The target is a diguanylate cyclase from an unclassified Gemmatimonadota bacterium.

Target sequence: MTRSRCIYLDIDHFKQYNDKNGHAEGDAVLVKMARFLMRHVRAEEAVVRVGDDEFLVVLCNSDEDQTEHVVARLSAAAPTSAPVPFSMGWAARRNGETFENTVVRADHQLLAVRVDERRDLQKRRKKARPR

Starting minibinder: SKKKKLFLKLLDEFFEILDENEEEVEEVRKKGGSKKKLSKVIKKIKKKLKKKFKKFEKKNGLNFKKAKFYFNLENLFEAMILSNSDFSKAFFKS

Here is the predicted structure of the unmutated complex.
């Protein structure tokens, strides 16, 4: 029996972005972020916004290898295509586990994703994850 | 956030519906069920998810679409269904 997997994401420093640029620009970033995610997951997978700056990707037909491929694809695309820096982690729903707890486990594994310097001067990771 | 917790609780109730129907899907698949038979089971499950969704929003006084928790409800239901491998194997022959 295969377990449902999700990717949990949040936008790095989103409150600071809104404070500097205003809520209208923040809302535009959220739309651009959703579009970025939707372009890099399968059409059968859902991008869900679960908070002001938090996203969830519900993965389709995913084992661990396929999940890692989606994560790697997002990481590889982010430097040139993501509107802002973000962090992501993933987890598989366990039998008898609430989905809230599944998301908590994904949140505990958040790793920052590098974007182009023109989009985030506070992020300086040069090395993309090989996969 | 309280809306986040409620939305995640709703998704958990969707998983409960999927778990309750998992055996029926597997039995249709094992008997060599056609895509037509599987489609009927999936349509039944989508109806249950939609009913749960509407009830949950009404009970809590919420509008998740206006709050931008999802972009397309049919896509959300399909993603939830296909996130379970038994359903995905039946649908995609994987």
């Amino acid at each position: 029996m295969t377990r449902s997997r999700c990717i949990y994401l949040d936008i790095d420093h989103f409150k600071q972005y809104n404070d500097k640029n205003g809520h209208a620009e923040g809302d535009a970033v959220l739309v651009k972020m959703a579009r970025f995610l939707m372009r890099h997951v399968r059409a059968e997978e859902a991008v869900v916004r679960v908070g002001d700056d938090e996203f969830l990707v519900v993965l389709c037909n995913s084992d661990e290898d396929q999940t890692e491929h989606v994560v790697a694809r997002l990481s590889a695309a982010a430097p040139t295509s993501a509107p802002v820096p973000f962090s992501m982690g993933w987890a598989a729903r366990r039998n008898g586990e609430t989905f809230e707890n599944t998301v908590v486990r994904a949140d505990h594994q958040l790793l920052a994703v590098r974007v182009d310097e023109r989009r985030d001067l506070q992020k300086r990771r040069k090395k993309a994850r090989p996969r | 956030s309280k809306k986040k917790k409620l939305f995640l609780k709703l998704l958990d109730e969707f998983f409960e519906i999927l778990d309750e129907n998992e055996e029926e899907v597997e039995e249709v698949r094992k008997k060599g069920g056609s895509k037509k038979k599987l489609s009927k089971v999936i349509k039944k499950i989508k109806k249950k998810l939609k009913k749960k969704f509407k009830k949950f929003e009404k009970k809590n006084g919420l509008n998740f679409k206006k709050a931008k928790f999802y972009f397309n409800l049919e896509n959300l239901f399909e993603a939830m269904i296909l996130s379970n491998s038994d359903f995905s194997k039946a649908f995609f022959k994987s």

Nothing here was tested at the bench, so every structure and every change in binding is a model's prediction.

The first variant is K68G. Lys68 sits in a binder loop and only grazes the target's Arg49. If we introduce K68G, what the model shows is tighter binding. Gly68 makes a backbone hydrogen bond to Arg49, and the loop shifts its grip. Backbone pairing with Arg49 passes from binder Phe69 to Tyr70, Ala67 loses its bond, and Phe71 moves from target Ala34 to Val48. Glycine's flexibility probably lets the loop lie better along this strand. K68G joins the parent sequence, the running best on which each new variant is built.

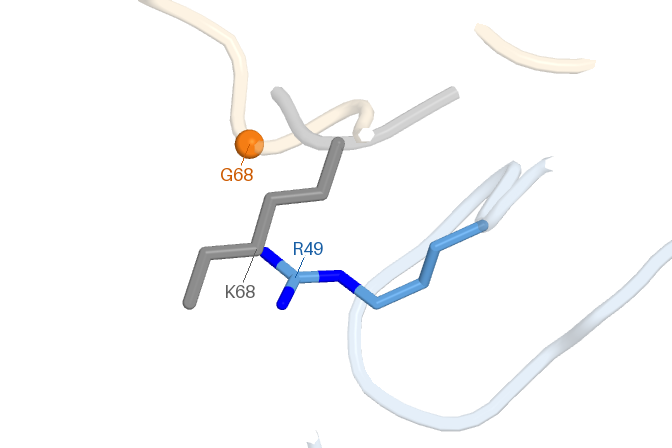
K68G beside target Arg49, with the old binder laid onto the new pose, the old side chain gray, the new residue orange and the target blue. Only one of the repeated predictions is pictured each time, with dashes for its possible hydrogen bonds; a bond that most other predictions lack is treated as absent in the text.

Next come K5L, G68A and L76K together. Binder Lys5 forms a salt bridge with target Glu100, Gly68 bonds to Arg49, and Leu76 rests on Ala46. If these edits are introduced, predicted binding weakens sharply, and the model cannot place the binder with confidence. Losing a charge pair, stiffening the loop or putting a charge against a nonpolar patch could each be responsible. The parent stays.

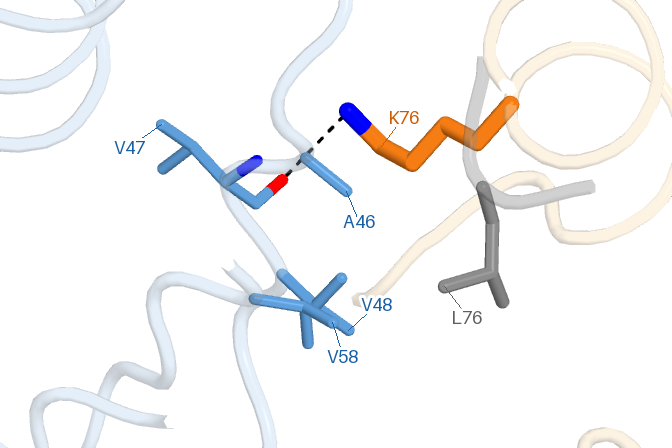
L76K near target Ala46, Val47, Val48 and Val58.

L76M changes that same leucine alone, in the binder's third helix where it meets target Ala46. This edit is likely a setback. Methionine still reaches Ala46, but binder Gly68 and Tyr70 lose their bonds to Arg49, and Ala79 trades Glu45 for Cys60. Leucine's branched shape may seat the helix in a way that also keeps the nearby loop aligned, so it is retained.

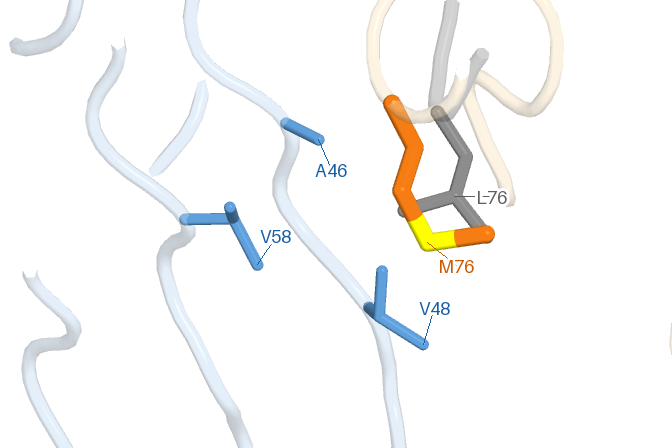
L76M with target Ala46, Val48 and Val58.

K4S, L11I and F15L all fall in the binder's first helix. Lys4 touches target Val50, hydrogen bonds to target Tyr8 and forms a salt bridge with Glu54. Leu11 lies against Phe99, and Phe15 against Ser4, Arg93 and Phe99. The combination is expected to weaken binding. Ser4 of the binder manages only a hydrogen bond to the Val50 backbone, Ile11 keeps Phe99, and Leu15 swaps target Ser4 for Thr2. New bonds from binder Asp19 and Glu22 to the target's N-terminus do not compensate. The lost salt bridge and aromatic ring are both plausible causes, and none of the edits is kept.

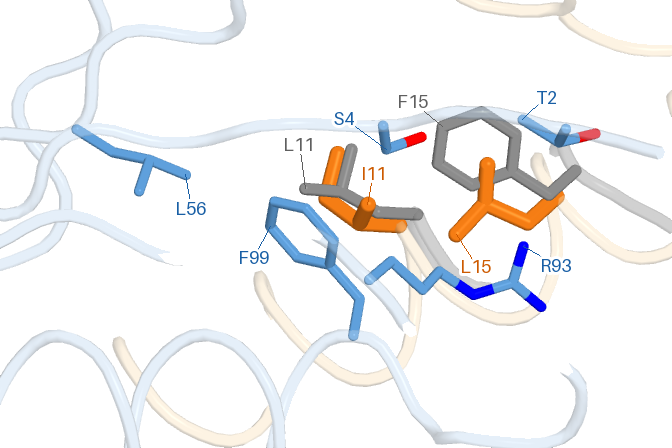
F15L and L11I among target Thr2, Ser4, Leu56, Arg93 and Phe99.

L82T replaces a third-helix leucine that lies against target Glu44 and Cys60. If we introduce it, we see much looser predicted binding, with no reliable docked structure. Threonine is shorter, more polar and less comfortable in a helix, so it probably cannot cover the same surface. Leu82 stays.

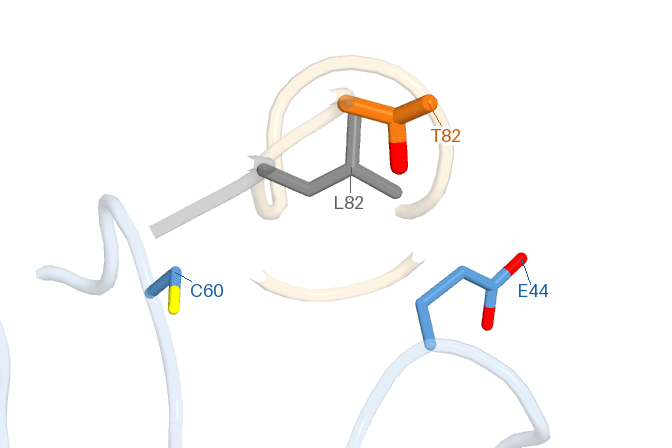
L82T beside target Glu44 and Cys60.

G68W returns to the loop glycine, whose backbone bonds to target Arg49. If tryptophan is introduced here, modelled binding weakens. It hardly touches Arg49, while binder Tyr70 loses its backbone pairing and Phe69 comes off Val50. Lysine and tryptophan both fare worse than glycine, which suggests that backbone freedom matters more here than anything a side chain offers. The parent keeps Gly68.

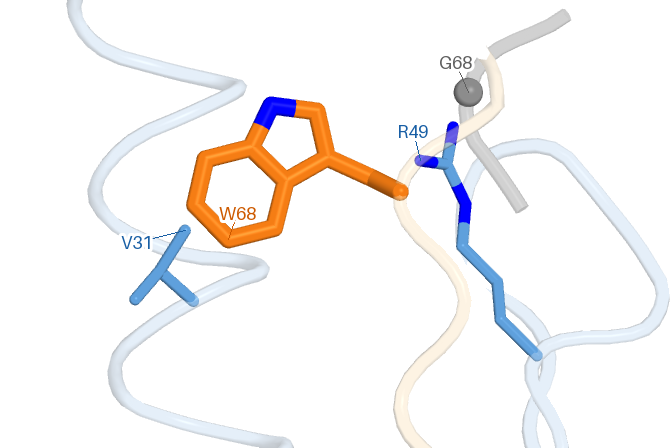
G68W near target Val31 and Arg49, with the old binder laid onto the new pose.

L11M alters the binder leucine that rests on target Phe99. It is likely a step backward. Met11 touches the same ring, and farther away Leu82 loses Glu44 while Phe69 and Phe92 gain contacts. These shifts do not clearly explain the result, though a more flexible side chain may fit less snugly. The edit is dropped.

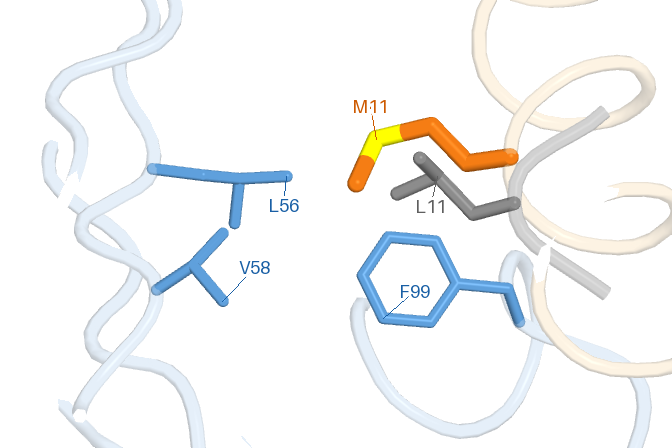
L11M with target Leu56, Val58 and Phe99.

L8Y sits one helical turn away, where binder Leu8 meets Phe99, Glu100 and Val103 on a target helix. L8Y is expected to improve binding. The tyrosine has the same partners, and binder Ser83 gains a contact with target Ser4. No new hydrogen bond appears, so the likeliest explanation is that a broad ring covers this largely nonpolar patch more fully. The parent sequence now carries K68G and L8Y.

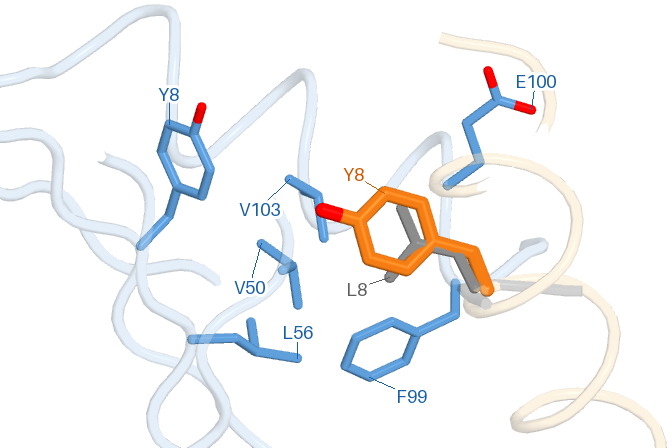
Binder edit L8Y among target Tyr8, Val50, Leu56, Phe99, Glu100 and Val103.

E78S shortens a third-helix glutamate that just brushes target Glu44. If we introduce E78S, what the model gives is steady binding. Serine makes no lasting contact. Separating two acidic residues might seem helpful, but they apparently interact too little for it to matter. The parent is unchanged.

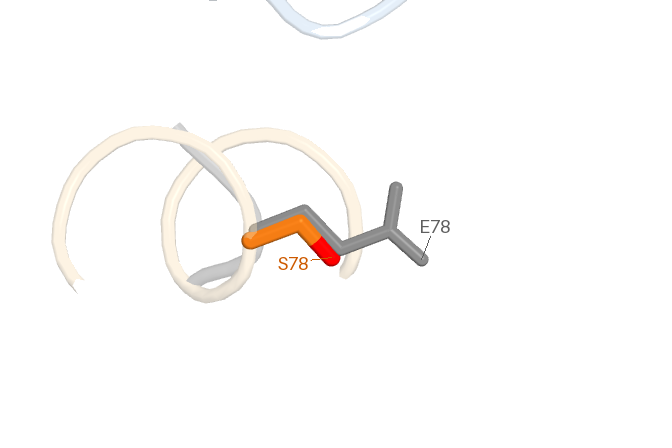
E78S, with no target residue close enough to be drawn.

D86L changes an aspartate in the binder's fourth helix that has no consistent target partner. If it is introduced, predicted binding stays about the same. Leucine finds no partner either, and a hydrophobic side chain presumably adds little without a surface to bury against. It is not carried forward.

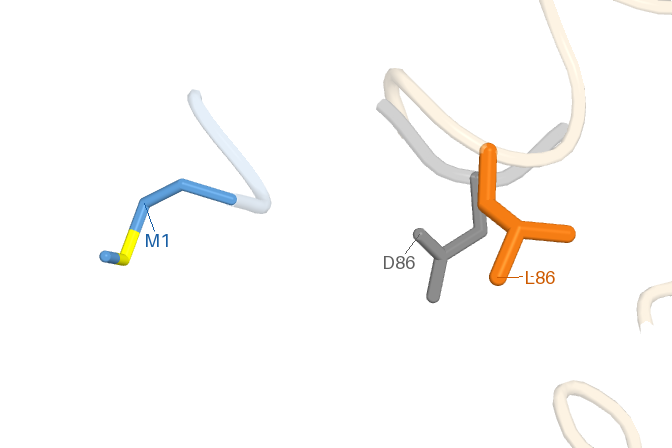
D86L near target Met1.

F7Y, D12E and A79L arrive as a set. Binder Phe7 covers target Val48 and Val50. Asp12 touches Thr98 and Phe99 and hydrogen bonds to the Phe99 backbone, while Ala79 nestles against Glu45, Ala46 and Val58. The set is likely a major setback, and no dependable pose emerges. Each edit enlarges a residue already in contact, so crowding is a reasonable guess, but the blame cannot be assigned to any one. All three are discarded.

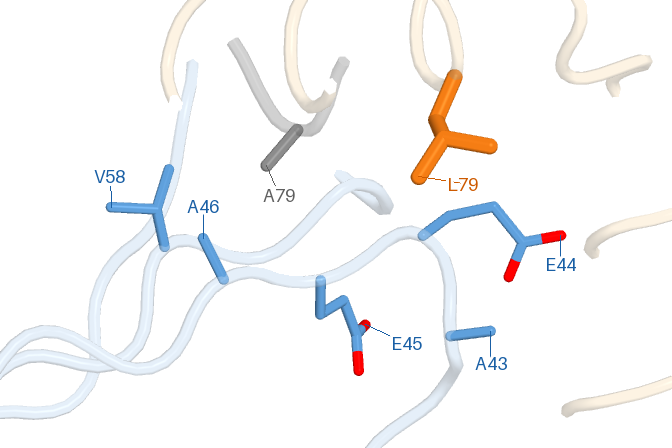
A79L near target Ala43, Glu44, Glu45, Ala46 and Val58, with the variant laid onto the earlier design's pose.

S83M replaces a small third-helix residue lying against target Ser4 and Cys60. It is expected to weaken binding severely, and the model no longer settles on a trustworthy complex. There is probably too little room for methionine where the helix approaches the target. Ser83 remains.

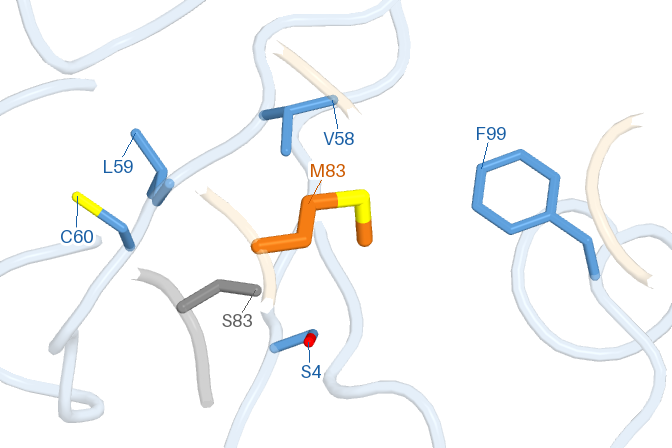
S83M among target Ser4, Val58, Leu59, Cys60 and Phe99.

K5M edits the first-helix lysine that lies along target Glu100. If we introduce K5M, the prediction is looser binding. Methionine preserves the contact but has no positive charge. Although the current parent shows no steady salt bridge here, attraction to the glutamate may still help. Lys5 is kept.

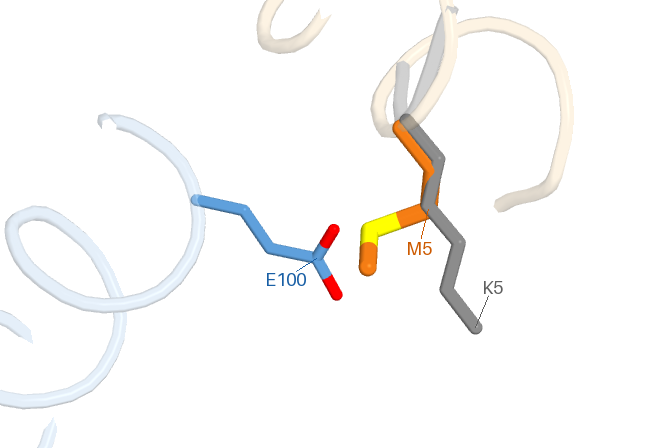
K5M beside target Glu100.

L82A trims binder Leu82, which in the current parent rests on target Glu44. If it is introduced, computed binding weakens. Ala82 touches Cys60 instead, binder Phe92 picks up Glu44, and Tyr70 reaches target Met38. With threonine also losing out, this position seems to need leucine's nonpolar reach. Alanine's better fit to a helix may explain its milder penalty. The parent stands.

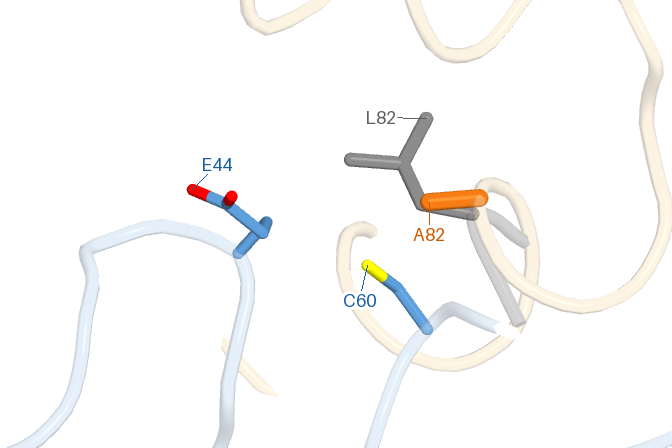
L82A with target Glu44 and Cys60.

A79Y puts a ring where the binder's alanine meets target Glu45, Ala46 and Val58. It is likely a large setback. Tyr79 touches Ala46 and Cys60 but gives up Glu45 and Val58. Along the same helix, Asn75 loses its bond to the target's Ala43 backbone, Leu82 leaves Glu44, and Ser83 leaves Ser4. The bulk appears to pry the helix out of position, which would also fit the earlier result for the set containing A79L. Ala79 stays.

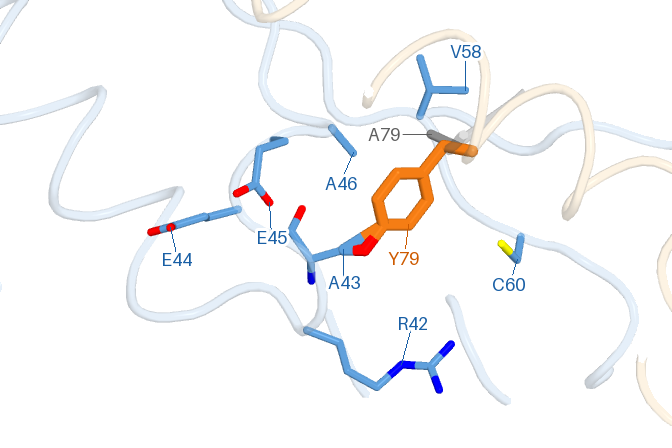
A79Y against target Arg42 through Ala46, Val58 and Cys60.

F15Y, L18I and Y70D make up another variant. Binder Phe15 contacts target Ser4, Arg93 and Phe99, and Leu18 has no regular partner. Tyr70 lies against Arg49 and pairs with its backbone. Together these edits are expected to improve binding. Tyr15 keeps the old contacts, reaches Thr2 and hydrogen bonds to Ser4, while Ile18 remains out of contact. Asp70 gives up the packing on Arg49 but holds the backbone pairing, and binder Phe92 gains Cys60. The new hydroxyl is an appealing explanation, as is a negative charge near arginine, although no salt bridge is seen there. No edit was tested alone, so the credit is shared and all three are kept.

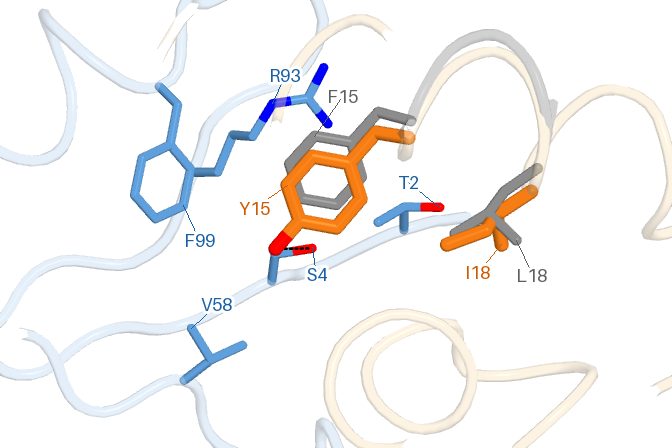
F15Y and L18I with target Thr2, Ser4, Val58, Arg93 and Phe99.

That variant is the best overall, carrying L8Y, F15Y, L18I, K68G and Y70D. It has a confidently modelled interface and is predicted to bind far better than the starting design.

Final sequence: SKKKKLFYKLLDEFYEIIDENEEEVEEVRKKGGSKKKLSKVIKKIKKKLKKKFKKFEKKNGLNFKKAGFDFNLENLFEAMILSNSDFSKAFFKS

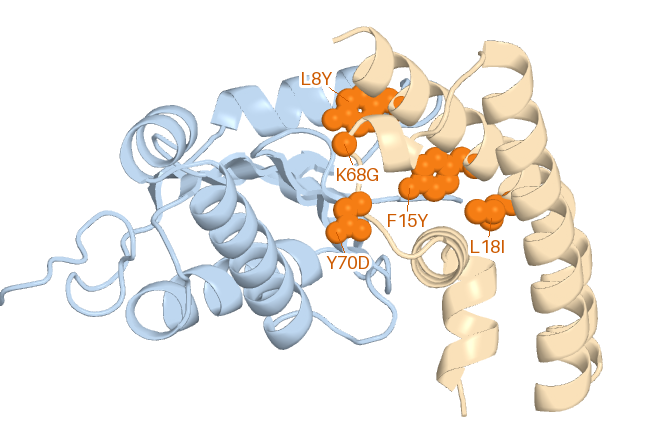
The whole final complex, with the target pale blue, the binder pale orange and the side chains that differ from the start as orange spheres.

For this target, the predictions favor a first helix that surrounds target Phe99 with tyrosine at binder position 8, leucine at 11 and an aromatic ring at 15, where the best design has tyrosine. In that design, binder Asp12 bonds to the Phe99 backbone and forms a salt bridge with Arg93, and Phe7 covers Val48 and Val50. Lysines at 4 and 5 suit target Glu54 and Glu100, though only position 5 was tested alone.

At target Arg49, the predictions favor a flexible loop, with glycine at binder position 68 and backbone pairing from 70. Against target Glu44 to Ala46, Val58 and Cys60, they favor leucines at 76 and 82 alongside small residues at 79 and 83. The changes to avoid are bulk at 68, 79 or 83, a shorter side chain at 82, and methionine at 5, 11 or 76. The edits tried at 78 and 86, on the fringe of the interface, make little predicted difference.